# Fitting a minibinder to a Crp/Fnr family regulator

The chemical problem at this site is to cover a long, largely nonpolar helical surface while accommodating the polar and charged groups around it. Burying hydrocarbon is generally favorable, whereas burying a polar group costs hydration that a new partner must repay. The target is a Crp/Fnr family transcriptional regulator from Roseateles, and the binder is a 77-residue minibinder.

Target sequence: MSSPSNHVPLEITRYIAVQPLFRGINDDDLARIVDHGCSLVRVPRCRNLFSAGDICDSLHIVITGRIKVFALAANGSEKVLELIGPGQSLGESAIFNDQRHGFSALSLSDSLLLRIPKAALVAQIGRDPNFSLRLLAQASQRIQNLLHDVESYCLHSGLQRVVGFLLKGQSDESCAPARPHTVSLPVSKATIASRLSLTPEYFSRVLRELEDEGLIQISRRDIHILQPRELASYTLQ

Starting binder sequence: MDVREEEREVEEKLLKLMKKIMKMMKKFRGNGDDGSKKEFNKKAFKYLKELQKFVDELYELLREEDDDEDDEDDEDD

Predicted structure:
């Protein structure tokens, strides 16, 4: 029989210290947060994290993997509202009393999550008012991202949304990528289509048209951007 | 009211809220007494709750949008 290990809190502390929400918080406060019931949660692929209506009592931060936030659309099909990846979080509203999740969440890959209970968050707010500012900044950034998504649907054609997705995947060449590069799809094509408000059939057709134009080449989960400048200009038409 | 108009209304309300948050941040010194810290946290909780309502509203807008089919091929909608 193996002895319980004291290194589990140290492991959690290492993960929490690098997360954007907790960056720069001193080691004593991090230890207090961890000791207030934080845990690492391993979630296999295709597993519900929570369903709409469930009590929202913890913040979850994705360490590895990918989570979808979804609901039933008006026609009964599943609508993917957000994809949550490493460094991003769910359940910030846990700090409020009587909160329930408005939507469902499911893992799209084997995932490792950092769970932070409501009590740990509330205690840290009490210790350091700057933590409240961090929560406000994080919520504000998430809202700006969601506004951008709504604007994109309103202002961009389906083709423009696909092209924007393909070019957005490169962090250091945002405006005019200088050379060919490869985008590895983080999730299934069907999930991406739903996230872009497209049917899977329409998404596949757009990808084929871009490939026929010589702008991209599809190889399994990789999409090679052959002519990034022409692809970017194609969106502007 | 269409989705574009609803989005613009959310954006206007959000801008007003962000101005209130910036004003609160400018007043915060970090070294105030416990009463000052309580008042700051009370405002922060209020604004966090308002921001969560915007998240819920934006999710609902995204939920209501139909998936596009054959936009490129359909010249006569």
């Amino acid at each position: 029989m193996s002895s319980p290990s004291n290194h589990v809190p140290l492991e959690i502390t290492r993960y929490i210290a690098v997360q954007p929400l907790f960056r720069g918080i001193n080691d004593d406060d991090l230890a207090r947060i961890v000791d207030h019931g934080c845990s690492l949660v391993r979630v296999p692929r295709c597993r519900n994290l929570f369903s709409a209506g469930d009590i929202c009592d913890s913040l979850h931060i994705v360490i590895t993997g990918r989570i979808k936030v979804f609901a039933l659309a008006a026609n009964g099909s599943e609508k993917v509202l957000e994809l949550i990846g490493p460094g991003q979080s769910l359940g910030e509203s846990a700090i409020f009393n009587d909160q329930r999740h408005g939507f469902s969440a499911l893992s799209l890959s084997d995932s490792l999550l950092l769970r932070i209970p409501k009590a740990a968050l509330v205690a840290q707010i009490g210790r350091d008012p700057n933590f409240s500012l961090r929560l406000l900044a994080q919520a504000s950034q998430r809202i700006q991202n969601l506004l951008h998504d709504v604007e994109s649907y309103c202002l961009h054609s389906g083709l423009q949304r696909v092209v924007g997705f393909l070019l957005k995947g490169q962090s250091d060449e945002s405006c005019a990528p200088a050379r060919p590069h490869t985008v590895s799809l983080p999730v299934s094509k069907a999930t991406i289509a739903s996230r872009l408000s497209l049917t899977p059939e329409y998404f596949s057709r757009v990808l084929r048209e871009l490939e026929d134009e010589g702008l991209i080449q599809i190889s399994r989960r990789d999409i090679h951007i052959l002519q990034p400048r022409e692809l970017a200009s194609y969106t502007l038409q | 009211m269409d989705v574009r108009e609803e989005e613009r209304e959310v954006e206007e309300k959000l801008l007003k809220l962000m101005k209130k948050i910036m004003k609160m941040m400018k007043k915060f010194r970090g070294n105030g007494d416990d009463g000052s810290k309580k008042e700051f946290n009370k405002k922060a909780f209020k604004y966090l709750k308002e921001l969560q309502k915007f998240v819920d509203e934006l999710y609902e807008l995204l939920r209501e949008e139909d998936d596009d089919e054959d936009d490129e091929d359909d010249e006569d909608d």

The binder lays two helices along the target's L133, L136, I143, L146, L147 and V150, then extends an acidic tail toward the target's R161 and its S197–T199 loop. All structures and binding effects described here come from computation rather than experiment. Each variant makes one substitution in the binder and is compared with the running best, initially the starting design.

## V10→N

The binder's V10, in helix 1, only grazes the target's L147. Replacing it with asparagine has a negative predicted effect, so valine stays.

The variant yields no reliable bound arrangement to inspect. Asparagine is polar and a poor helix former, and may unsettle the helix beside a nonpolar part of the target.

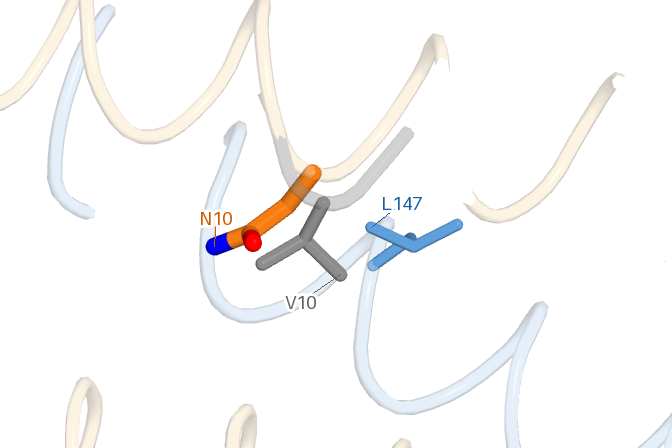
V10→N beside the target's L147, with the old side chain in gray, the new one in orange and the target residue in blue. Throughout, dashed lines are the polar contacts of just the one model drawn; the discussion ignores those that don't recur across predictions.

## F28→M

Methionine replaces F28, which sits late in helix 1 against the target's P129. The predicted effect is negative, and phenylalanine is retained.

The binder can no longer be placed with confidence. A rigid aromatic ring may support this end of the helix in a way that a flexible chain cannot.

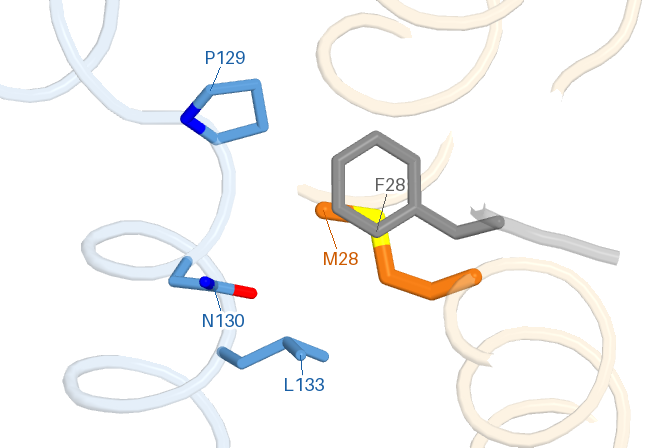
F28→M with the target's P129, N130 and L133.

## Q52→A

In helix 2, Q52 rests against the target's S93. Trimming it to alanine has a positive predicted effect, and this variant becomes the running best.

A52 still touches S93. The binder's V55 now meets that serine too, D56 hydrogen-bonds to it, and E60 reaches the target's F103. The small, helix-favoring side chain probably lets its neighbors settle closer.

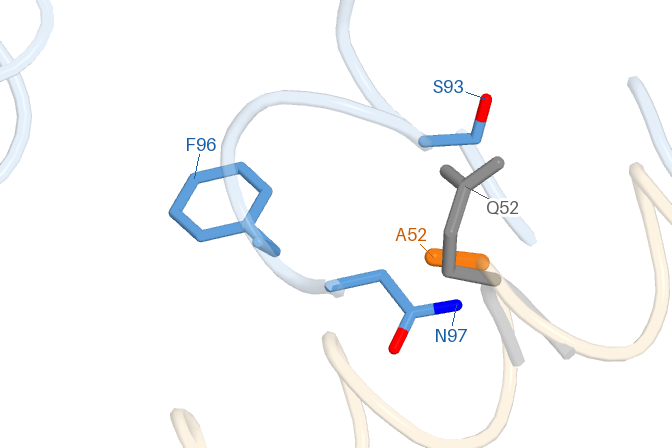
Q52→A with the target's S93, F96 and N97.

## D66→I

Isoleucine takes the place of D66, in the loop after helix 2, whose backbone hydrogen-bonds to the target's Y153. Here the predicted effect is negative, so aspartate remains.

The backbone bond survives, but the binder's Y59, E60 and D67 lose their respective contacts with the target's V69, F103 and S197. A branched nonpolar residue may bend the loop differently and displace its neighbors.

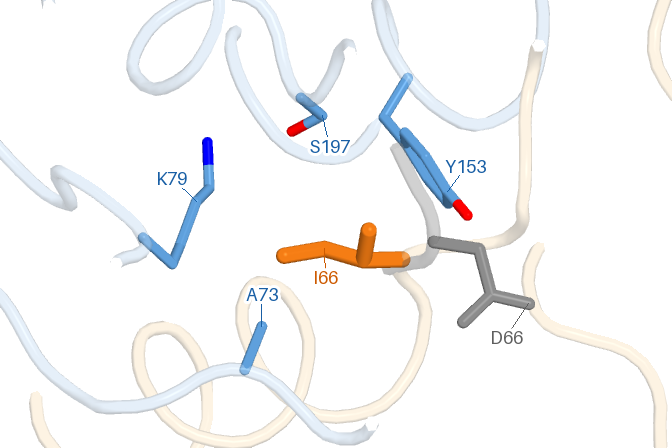
D66→I with the target's A73, K79, Y153 and S197.

## E7→Q

E7, in helix 1, lies against the target's V150 and E151, close to the latter's negative charge. Glutamine keeps the shape and removes the charge. The predicted effect is strongly negative, and the substitution is dropped.

No dependable complex emerges, despite the removal of an apparent repulsion. The contacts do not explain this, though glutamate might stabilize the start of the binder's own helix.

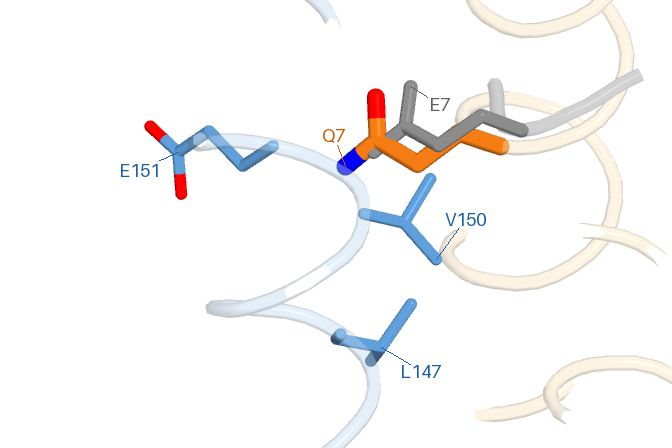
E7→Q with the target's L147, V150 and E151.

## D71→S

Serine replaces D71, a tail residue that brushes the target's R205. The prediction is essentially unchanged, and the running best keeps aspartate.

S71 makes no persistent contact with the target, suggesting that the original marginal contact contributes little.

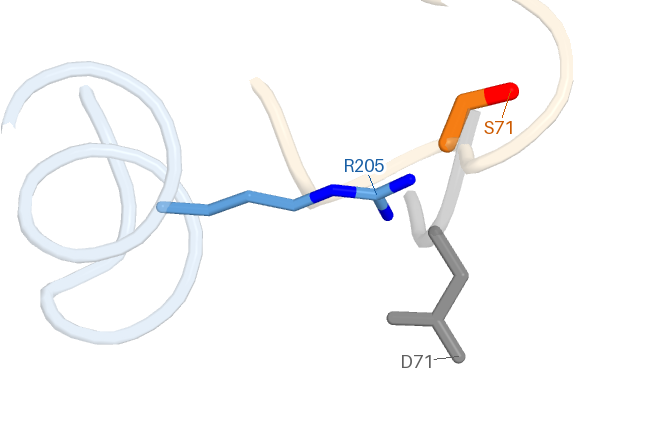
D71→S with the target's R205.

## E11→A

In the running best, E11 of helix 1 touches the target's L147 and sits near the like-charged E151. Shortening it to alanine produces a large negative predicted effect, so E11 stays.

Again, the binder has no confident placement. Alanine favors helices, so lost packing against L147 or altered charge pairing within the binder is a likelier cause than helix propensity. As at position 7, nearby like charge is a poor guide to what can be removed.

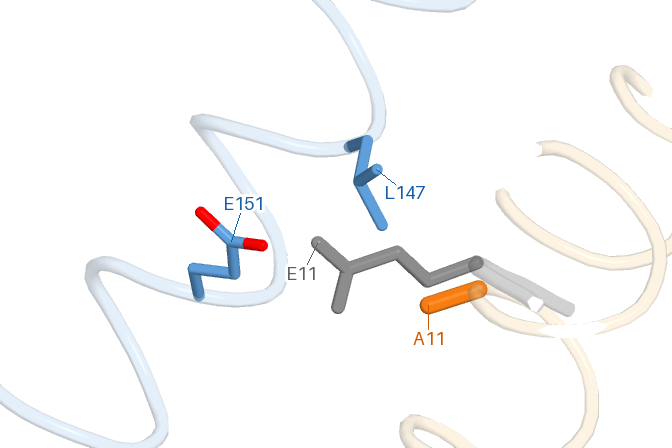
E11→A with the target's L147 and E151.

## E65→M

Just past helix 2, E65 forms a salt bridge with the target's K79, hydrogen-bonds to S197 and leans on Y153. With methionine here, the predicted effect is strongly positive. The new running best carries both A52 and M65.

M65 lies against the target's V150 and Y153, while the binder's D67 takes over the salt bridge to K79. Farther away, the binder's N41 gains a hydrogen bond to the backbone of the target's G126. The likely benefit is a longer nonpolar interface that still leaves K79 paired.

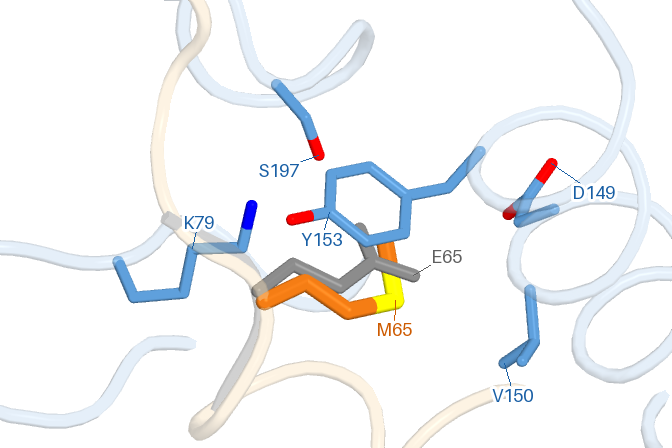
E65→M with the target's K79, D149, V150, Y153 and S197.

## F28→Y

Tyrosine adds a hydroxyl to the ring of F28, which still contacts the target's P129. The predicted effect is neutral, and F28 is kept.

Y28 has no steady target contact, so touching P129 cannot alone explain this position. Since tyrosine is tolerated and methionine, in an earlier background, is not, the ring may matter chiefly for the binder's own packing.

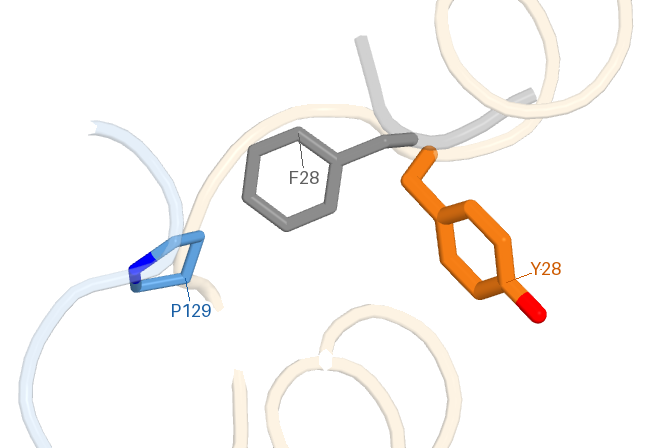
F28→Y with the target's P129.

## L14→P

Midway along helix 1, L14 meets the target's I143. Substituting proline gives a negative predicted effect, leaving leucine in place.

P14 still touches I143, and the binder's E7 and D67 gain contacts with the target's C154 and T199, respectively. However, the binder's L48 loses the target's F96. Proline lacks the backbone hydrogen that a helix uses, and may distort the fit of both helices.

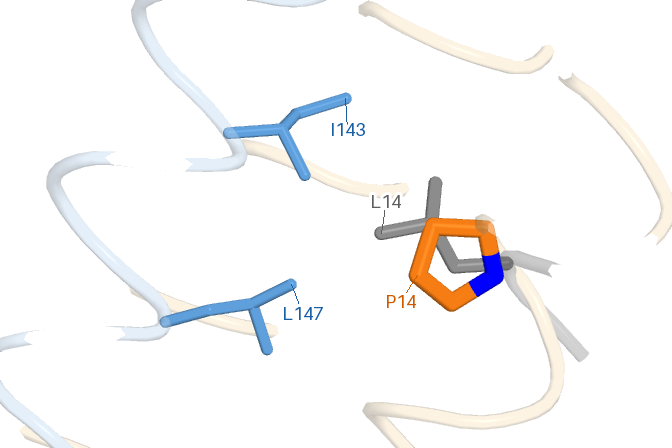
L14→P with the target's I143 and L147.

## N41→S

Serine replaces N41 of helix 2, which touches the target's I125 and hydrogen-bonds to the backbone of I125 and G126. Little changes in the prediction, so asparagine stays.

S41 keeps both interactions with I125 but lacks the bond to G126. A small polar side chain appears sufficient.

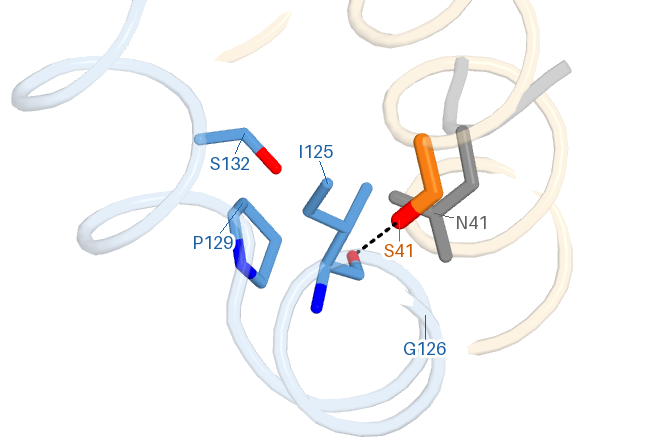
N41→S with the target's I125, G126, P129 and S132.

## K53→Y

K53, in helix 2, lies against the target's N97. Exchanging it for tyrosine is neutral in predicted effect, and the running best stands.

The ring only skims N97, which suggests that this peripheral position offers it little surface to bury.

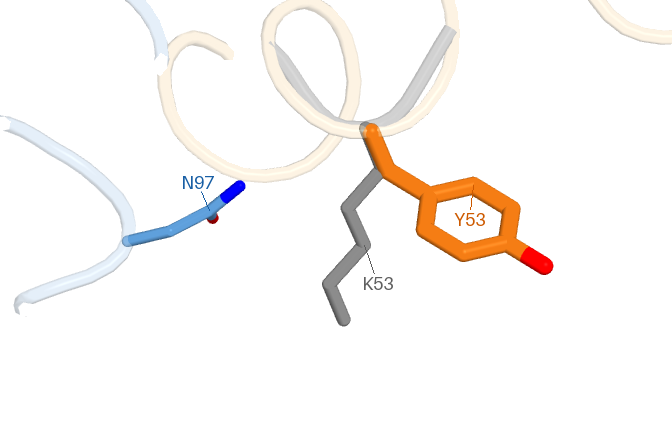
K53→Y with the target's N97.

## F54→L

Leucine replaces F54, a helix 2 residue resting on the target's I143. The predicted effect is positive, and L54 joins A52 and M65 in the running best.

L54 keeps the I143 contact. In helix 1, V10 now engages the target's L147 and L14 reaches S140, although the binder's K37 leaves the target's P129 and N41 loses its bond to I125. A smaller nonpolar side chain plausibly lets helix 1 seat closer.

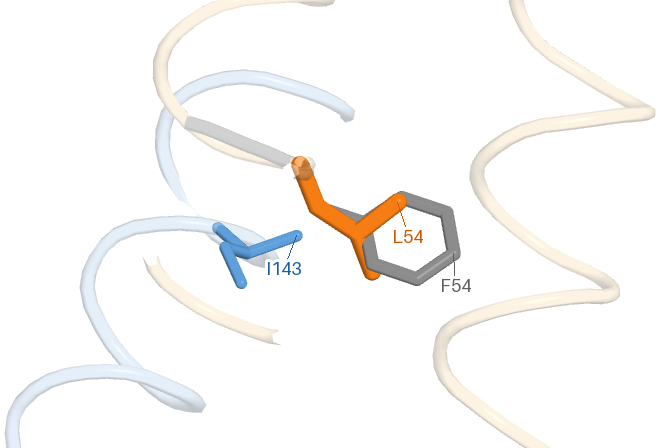
F54→L with the target's I143.

## Y59→T

Y59, late in helix 2, contacts the target's V69, L81, E82, F103 and L146 and hydrogen-bonds to E82. For threonine, the predicted effect is negative, so tyrosine remains.

T59 reaches only L81 and F103. Elsewhere, packing is gained at the target's P129, F96 and S93, while the S140 contact and hydrogen bonds to G126 and S93 disappear. Threonine is probably too short to fill this pocket or bring its hydroxyl to E82.

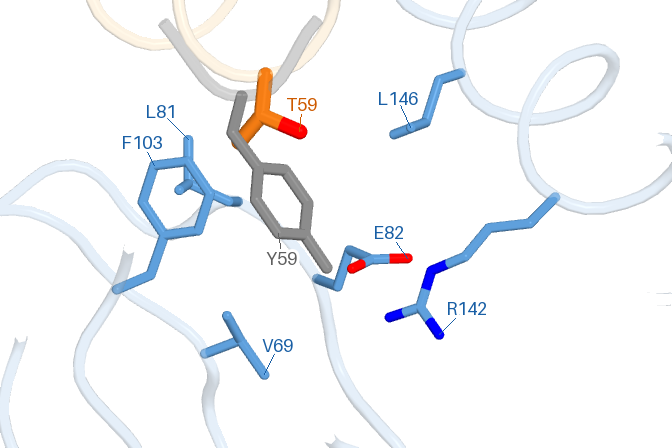
Y59→T with the target's V69, L81, E82, F103, R142 and L146.

## K49→R

Arginine replaces K49, which extends from helix 2 onto the target's F96. The predicted effect is negligible, and lysine is retained.

R49 makes the same contact, presumably because both residues offer the ring a long, positively charged side chain.

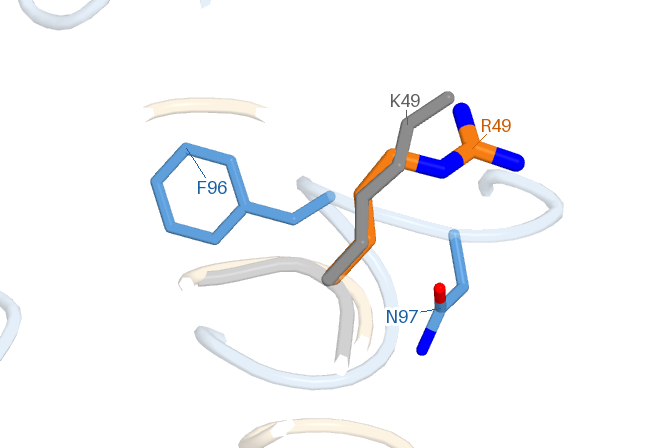
K49→R with the target's F96 and N97.

## Q52→A, E65→M and F54→L together

The best design overall carries these three substitutions. Relative to the start, their combined predicted effect is strongly positive, and the interface is modelled with confidence.

Final binder sequence: MDVREEEREVEEKLLKLMKKIMKMMKKFRGNGDDGSKKEFNKKAFKYLKELAKLVDELYELLREMDDDEDDEDDEDD

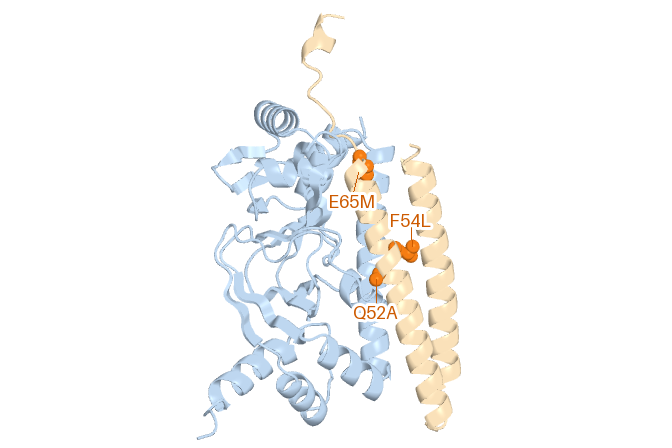
The final complex, with the target in pale blue, the binder in pale orange and the side chains from Q52→A, E65→M and F54→L as orange spheres.

## What this target wants from a binder

The predictions favor a continuous nonpolar face, with the binder's L14, L48, L51, L54, V55, L58 and L62 covering the target helix from L135 to V150, and M65 extending it to Y153. Fit appears to count more than bulk: alanine is preferred to glutamine at binder position 52 and leucine to phenylalanine at 54, whereas 59 favors tyrosine, which spans its pocket and bonds to the target's E82.

In the modelled tail, D67 pairs with the target's K79, D68 with R161, and D70 and E72 with R205, though no variant tests those residues directly. Binder positions 41, 49, 53 and 71 tolerate the substitutions tried.

The predictions also favor keeping an aromatic ring at binder position 28 and glutamates at 7 and 11, despite the target's nearby E151. They argue against asparagine at 10, proline at 14, a short side chain such as threonine at 59, and isoleucine at 66.